Q: An aspartate sits beside a tyrosine in this site on an expansin-like EG45 domain-containing protein from Cuscuta. What does that surface want from a nanobody?

The target is: MAFARCIIFFMSFLFNFCSSHNANATLNGFSPAIATWYGPPDGHGTDTGACGYGNVSLPPYNSMVSAGNQALYKSGKGCGECYKVKCTENPICSRKSIKVYITDECPGACNNEPVWFDMGGRAFGYMGKPGQADAMRNLGRVKIWYKSVSC

The starting nanobody is: QVQLQESGGGLVQPGGSLRLSCAASGFTPSINVGGWFRQAPGKEREFVAASDLLVGSTNYADSVKGRFTISTDNAKNTVYLQMNSLNSGDTAVYYCAAANYRHLRVENPANYNYWGQGTQVTVSS

Here is the predicted structure of the unmutated complex.
Amino acid sequence: MAFARCIIFFMSFLFNFCSSHNANATLNGFSPAIATWYGPPDGHGTDTGACGYGNVSLPPYNSMVSAGNQALYKSGKGCGECYKVKCTENPICSRKSIKVYITDECPGACNNEPVWFDMGGRAFGYMGKPGQADAMRNLGRVKIWYKSVSC
Amino acid sequence: QVQLQESGGGLVQPGGSLRLSCAASGFTPSINVGGWFRQAPGKEREFVAASDLLVGSTNYADSVKGRFTISTDNAKNTVYLQMNSLNSGDTAVYYCAAANYRHLRVENPANYNYWGQGTQVTVSS
Repeated sequence: MAFARCIIFFMSFLFNFCSSHNANATLNGFSPAIATWYGPPDGHGTDTGACGYGNVSLPPYNSMVSAGNQALYKSGKGCGECYKVKCTENPICSRKSIKVYITDECPGACNNEPVWFDMGGRAFGYMGKPGQADAMRNLGRVKIWYKSVSC
Repeated sequence: QVQLQESGGGLVQPGGSLRLSCAASGFTPSINVGGWFRQAPGKEREFVAASDLLVGSTNYADSVKGRFTISTDNAKNTVYLQMNSLNSGDTAVYYCAAANYRHLRVENPANYNYWGQGTQVTVSS
């Protein structure tokens, strides 16, 4: 439990204890990230992703894929790793996690945030409530929560 | 559908500057990536610059980096290419391009769906 009932005490610590408090960035093993999407709306991003997997609409990926910034792609070492991701802040968000494979690199501006998932359009749409995949994609860029999982 | 119209080309002396404009009409709300390519006589079309509006990135070919700047005016649905310190190697027809969907290989012309007719830039020695 992290919280800031700073006022209670007490004095010997009138310093900015609250101002130095870092909110716990991790919730039940989930950490914050940015998500966007690329390629066709109901697609898998690309057939020519940097991980070299070709057509990722096929098993095991089934279009549940994402490009990652350096924190996820790890200069290729992150290829094939799986993550649960979910969005929770927008009413369109299902608040349920989905699993994605890292299959591509999102270079450049994706590294302006610590962790960035640039997901295939089908996977991104699946973060929305049933029947709201297009509305989910129209949000474009959302804050998500993610954690590493076994594939 | 999307229609792209370039303007601003012309004849310029070495070291000079030009600003190209690309106005889009019939725009769909999904267009997020715009680019500039060029083609000199007898050569293949080559990448110059691209902007990805959703992630906020710009990308440049090494040959123009530091001399060219891509920018946008969202109110006018217009993409610009500011070209400074021009030299004879910059002589080409310049094409504006746009894509239906974002793609991460912005330098690949096969990833763009719409193309303007081109505007000639000539740097005379």

A: In the starting model, that aspartate, target Asp118, pairs with binder Arg102 in CDR3, while CDR2 packs nearby. All structures and binding effects here are computed predictions, not measurements. Numbering is sequential along each chain, and the baseline means the best design so far.

Q: Binder Pro29, in CDR1, has no stable target contact. How does P29L stack up against the baseline?

A: Far behind it in predicted binding. Leu29 only grazes target Asn138, and binder Val55 picks up target Ala109. These contacts don't explain the drop, though proline may help shape the loop.

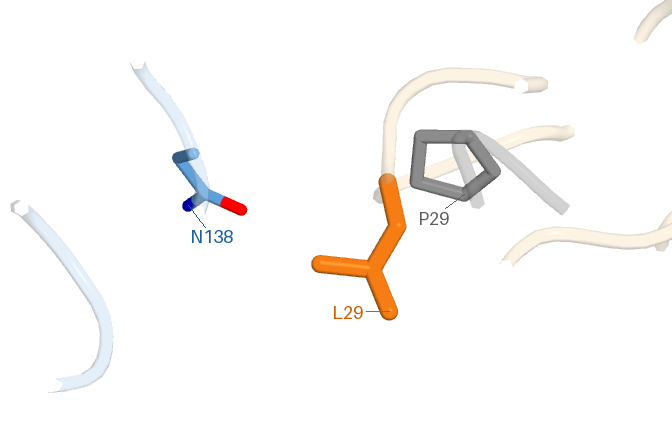
P29L is shown near target Asn138, with the old side chain gray, the new one orange and the target blue. Only one of the repeated predictions is pictured each time, with dashes for its possible hydrogen bonds; the text goes by what most predictions agree on, which may be fewer bonds.

Q: Binder Arg102 also hydrogen-bonds to the backbone of target Trp37 and Gly39 and rests against Tyr38. Binder Arg105 forms a salt bridge with target Asp104. How would you categorise R102M+R105Y?

A: As sharply affinity-reducing, by prediction. No reliable pose emerges. Removing the positive partners of both aspartates is a plausible cause, but neither mutation is isolated.

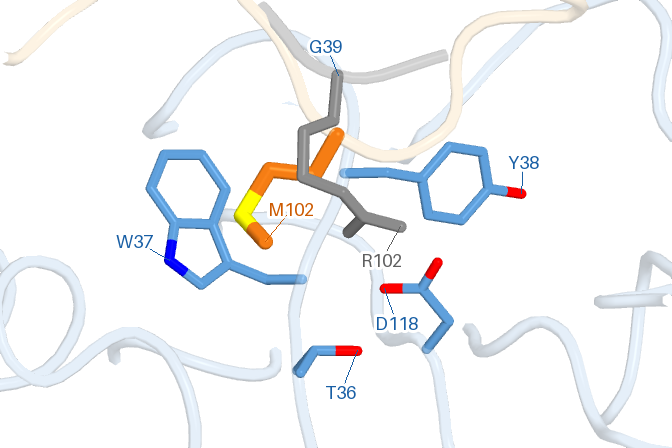
R102M is overlaid on the earlier pose near target Trp37, Tyr38 and Asp118.

Q: Binder Leu104, in CDR3, lies against target Tyr38 and Cys106. Is L104N likely to strengthen binding?

A: No, it is predicted to weaken it. Asn104 keeps those neighbours but gains no hydrogen bond, so it may bury a polar group without compensation.

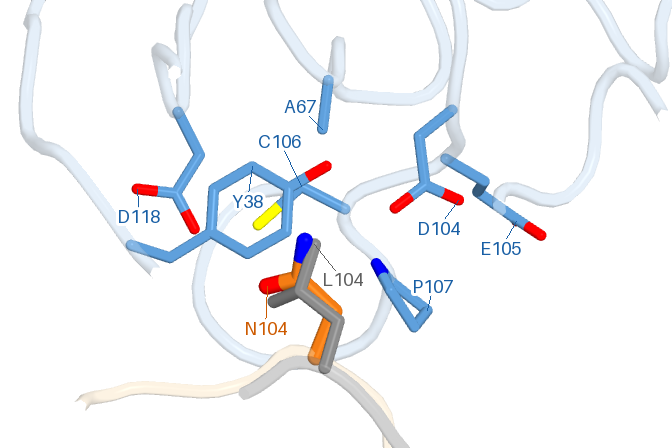
L104N appears among target Tyr38, Cys106 and Asp118.

Q: Would V55G+L104M be a stronger or weaker candidate? It changes that leucine and binder Val55, which touches target Trp116 from CDR2.

A: Much weaker, the prediction suggests, with no dependable placement. Glycine may cost packing and loosen the loop, though methionine's share is unknown.

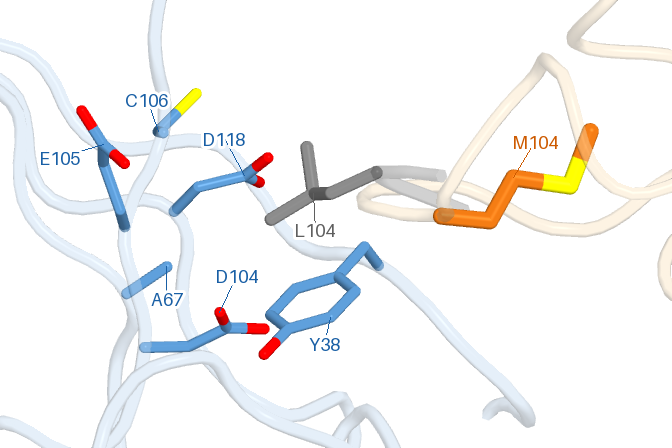
L104M is superimposed on the earlier pose beside target Tyr38 and Cys106.

Q: S57Q+R102E changes binder Ser57, which brushes target Ala109 from CDR2, and the arginine paired with target Asp118. Does binding drop?

A: Yes, predicted binding drops steeply, and the pose is uncertain. Glutamate would probably repel that aspartate, although glutamine could also contribute.

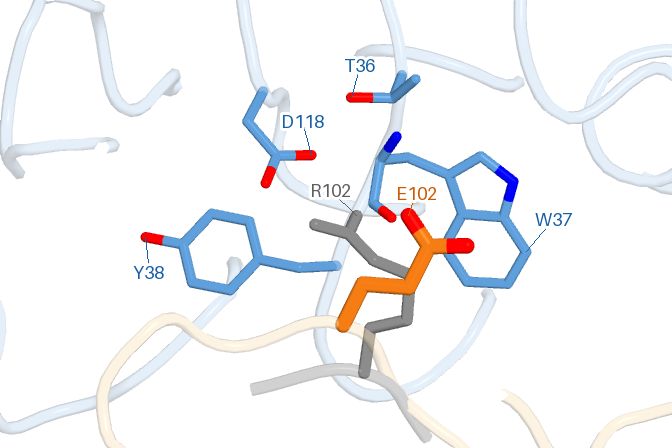
R102E is laid over the earlier pose near target Tyr38 and Asp118.

Q: At the same positions, how would S57M+R102K change the interaction?

A: It is predicted to strengthen it, and this becomes the baseline. Lys102 preserves arginine's contacts, while Met57 reaches target Thr36 and Trp116. Binder Leu54 leaves Thr36, and binder Val55 trades Trp116 for target Gly140 and Arg141. New packing with the charge retained may explain the gain, but the credit belongs to the pair.

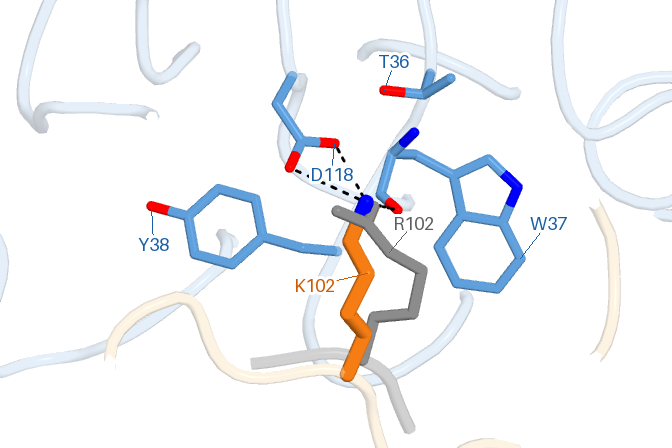
R102K is shown with target Thr36, Trp37, Tyr38 and Asp118.

Q: In CDR3, binder His103 skims target Thr46 and Thr48, while binder Arg105 bonds to target Asp104 and the Thr48 backbone. How does H103N+R105F compare with the baseline?

A: Its computed binding falls far behind, without a convincing pose. Phenylalanine cannot replace the salt bridge, which may matter alongside the loss of histidine.

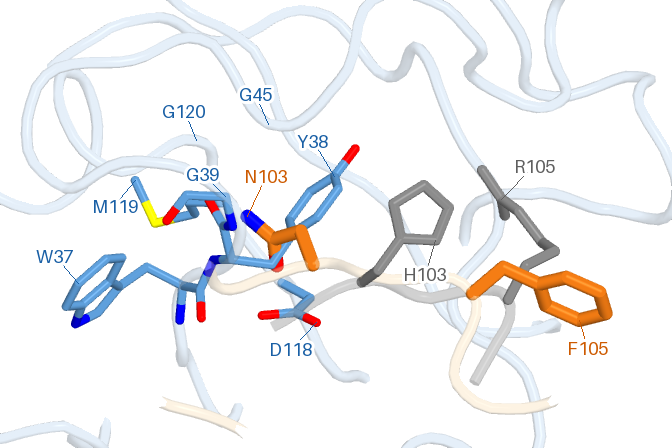
H103N+R105F is overlaid on the earlier pose, with target Trp37, Tyr38 and Asp118 drawn.

Q: Binder Leu54 in CDR2 touches target Gly140, and binder Tyr101 in CDR3 covers target Gly39, Pro40 and Pro41. Is L54T+Y101F affinity-enhancing, reducing or neutral?

A: Strongly reducing, as modelled, and the placement is unreliable. The ring survives, so the cost may lie in the missing tyrosine hydroxyl, the smaller, more polar threonine, or both.

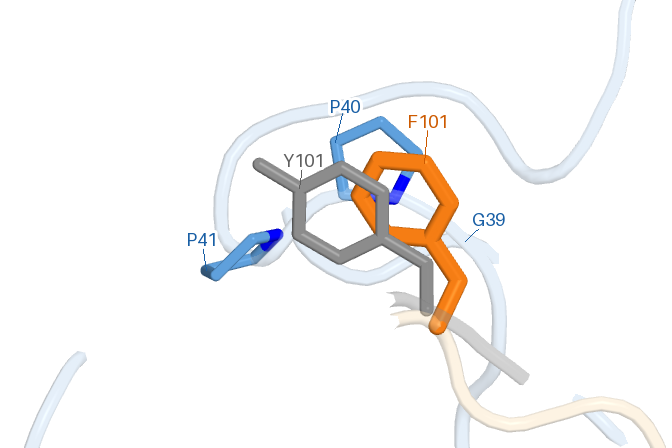
Y101F appears beside target Gly39, Pro40 and Pro41.

Q: Binder Met57 contacts target Thr36 and Trp116, and binder Lys102 pairs with target Asp118. Is M57S+K102Y likely to improve binding?

A: No, it is expected to weaken it greatly. No trustworthy pose appears, perhaps because the methionine packing and the salt bridge go together.

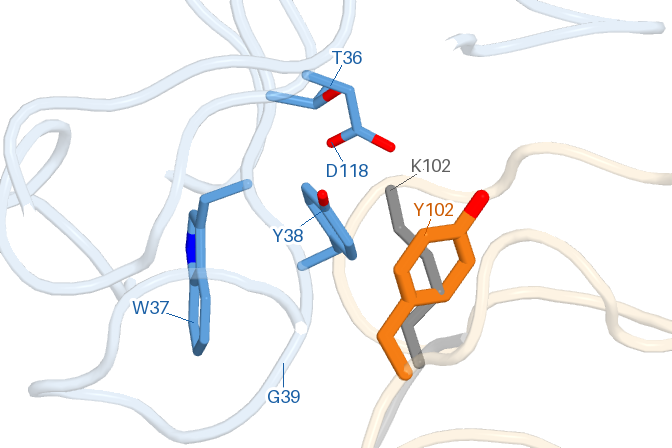
K102Y is superimposed on the earlier pose near target Trp37, Tyr38 and Asp118.

Q: Binder Leu54 and Val55 both meet target Gly140, and the valine also touches target Arg141. Would L54F+V55E bind more strongly or more weakly?

A: Far more weakly, by prediction, with no settled pose. A nearby arginine evidently doesn't guarantee that glutamate helps. The added bulk or charge may fit poorly against the target backbone.

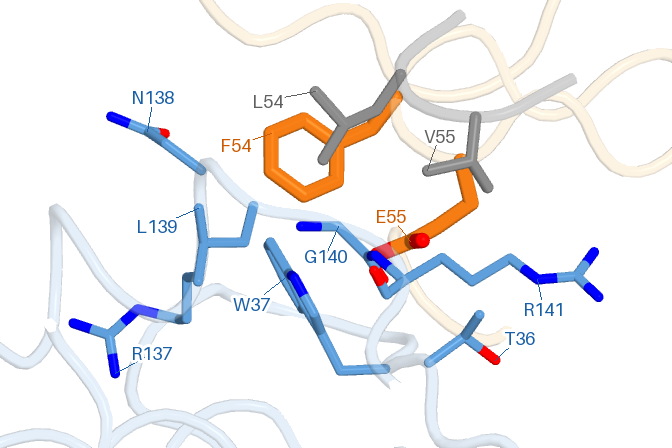
L54F+V55E is laid over the earlier pose near target Gly140 and Arg141.

Q: Y101L alone replaces the binder ring lying on target Gly39, Pro40 and Pro41. Does binding fall?

A: Yes, computed binding falls heavily, and the complex is poorly defined. Aromatic rings often stack well on prolines, and leucine probably cannot supply that flat face.

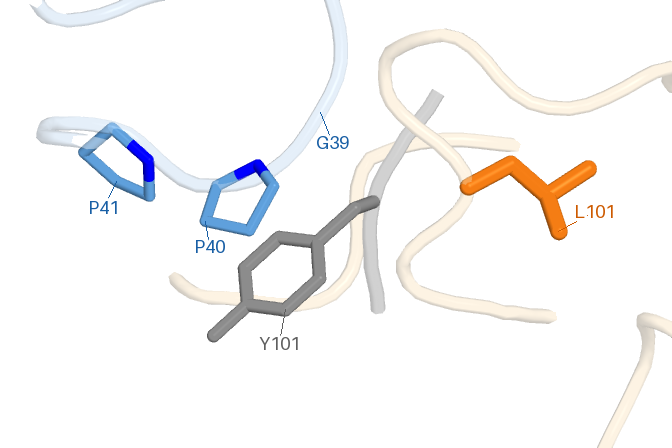
Y101L is overlaid on the earlier pose beside target Gly39, Pro40 and Pro41.

Q: Binder Leu104 still rests on target Tyr38 and Cys106. What would L104N do to the interaction on this baseline?

A: It is predicted to strengthen it, and the mutation is carried forward. Asn104 keeps that packing and now hydrogen-bonds to target Asp118, while binder Met57 adds target Ala109. The same mutation hurts the starting design, so S57M+R102K may position the amide where it can find a partner.

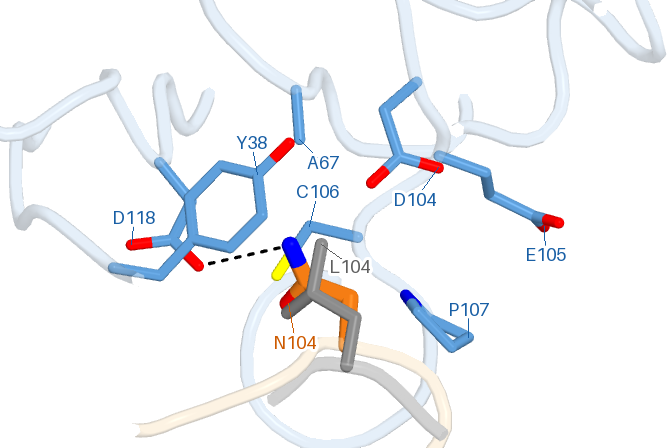
L104N is shown among target Tyr38, Cys106 and Asp118.

Q: M57S+N104R replaces the binder residues making those contacts. Where does it stand against the baseline?

A: Far behind in predicted binding. Arg104 touches target Tyr38, Ala67 and Cys106 and forms a salt bridge with Asp118, but Ser57 makes no lasting contact. Lost methionine packing may outweigh the bridge, or arginine may itself be unwelcome near binder Lys102.

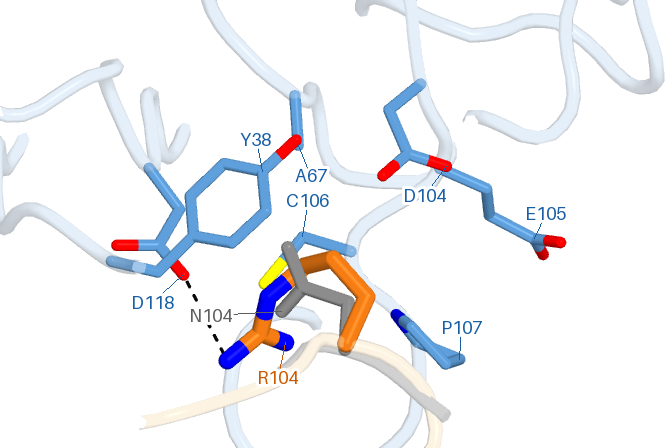
N104R appears with target Tyr38, Ala67, Cys106 and Asp118.

Q: In the baseline, binder His103 hydrogen-bonds to target Thr46. How would you classify H103K?

A: As markedly affinity-reducing in the model. Lys103 finds no steady partner, and binder Asn104 swaps its bond to target Asp118 for target Asp104 and the Glu105 backbone. Histidine may help hold the loop in register.

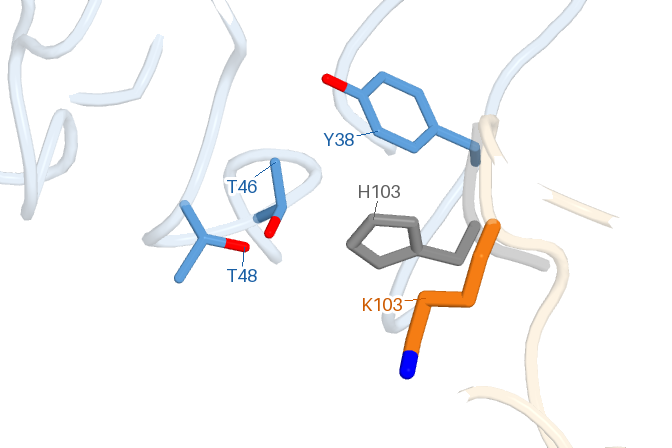
H103K is shown near target Tyr38, Thr46 and Thr48.

Q: H103Q+R105K changes that histidine and binder Arg105, which engages target Asp104 and the Glu105 backbone. Is it a stronger or weaker candidate?

A: Much weaker, it seems from the prediction. Gln103 just brushes target Tyr38, and Lys105 holds no stable contact. Binder Asn104 again switches from target Asp118 to Asp104, and binder Met57 loses target Thr36. Charge alone may not suffice at 105, though losing histidine could also explain the result.

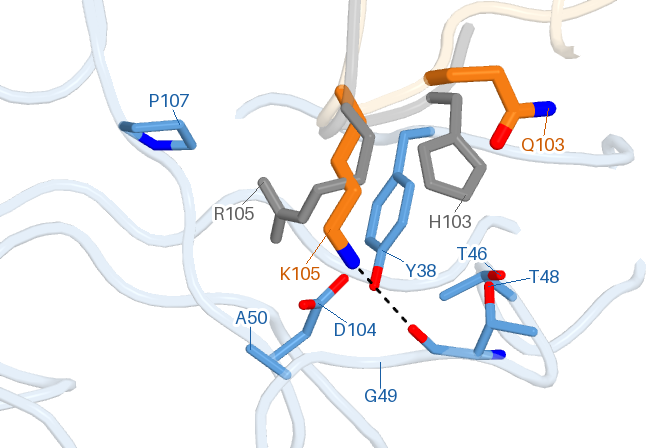
H103Q+R105K appears with target Tyr38, Thr46, Thr48 and Asp104.

Q: Which design comes out best overall?

A: The one carrying S57M+R102K+L104N, with a confidently modelled interface and far better predicted binding than the start.

Its sequence is: QVQLQESGGGLVQPGGSLRLSCAASGFTPSINVGGWFRQAPGKEREFVAASDLLVGMTNYADSVKGRFTISTDNAKNTVYLQMNSLNSGDTAVYYCAAANYKHNRVENPANYNYWGQGTQVTVSS

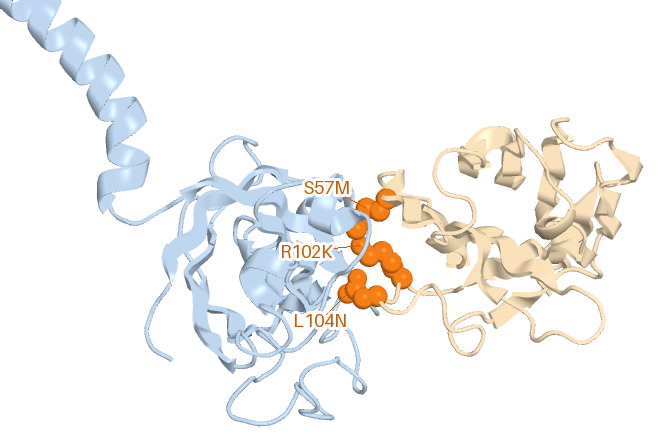
The final complex shows the target in pale blue and the binder in pale orange, with side chains that differ from the start as orange spheres.

Q: So what does this target want from a binder?

A: In CDR3, the predictions favor tyrosine at 101 against the target's prolines, a positive side chain at 102 for target Asp118, histidine at 103 for target Thr46, and arginine at 105 for target Asp104. Asparagine at 104 is favored alongside Met57 and Lys102, where it also reaches Asp118.

In CDR2, they favor hydrophobic packing, with Met57 across target Thr36, Ala109 and Trp116, and Leu54 and Val55 by target Gly140. Binder Asn59 adds a hydrogen bond to the Ala109 backbone.

They disfavor leucine at 29 or 101 and lysine at 103. Less certainly, because those mutations come in pairs, they argue against removing the positive charge at 102 or 105, or making the hydrophobic CDR2 contacts small or polar.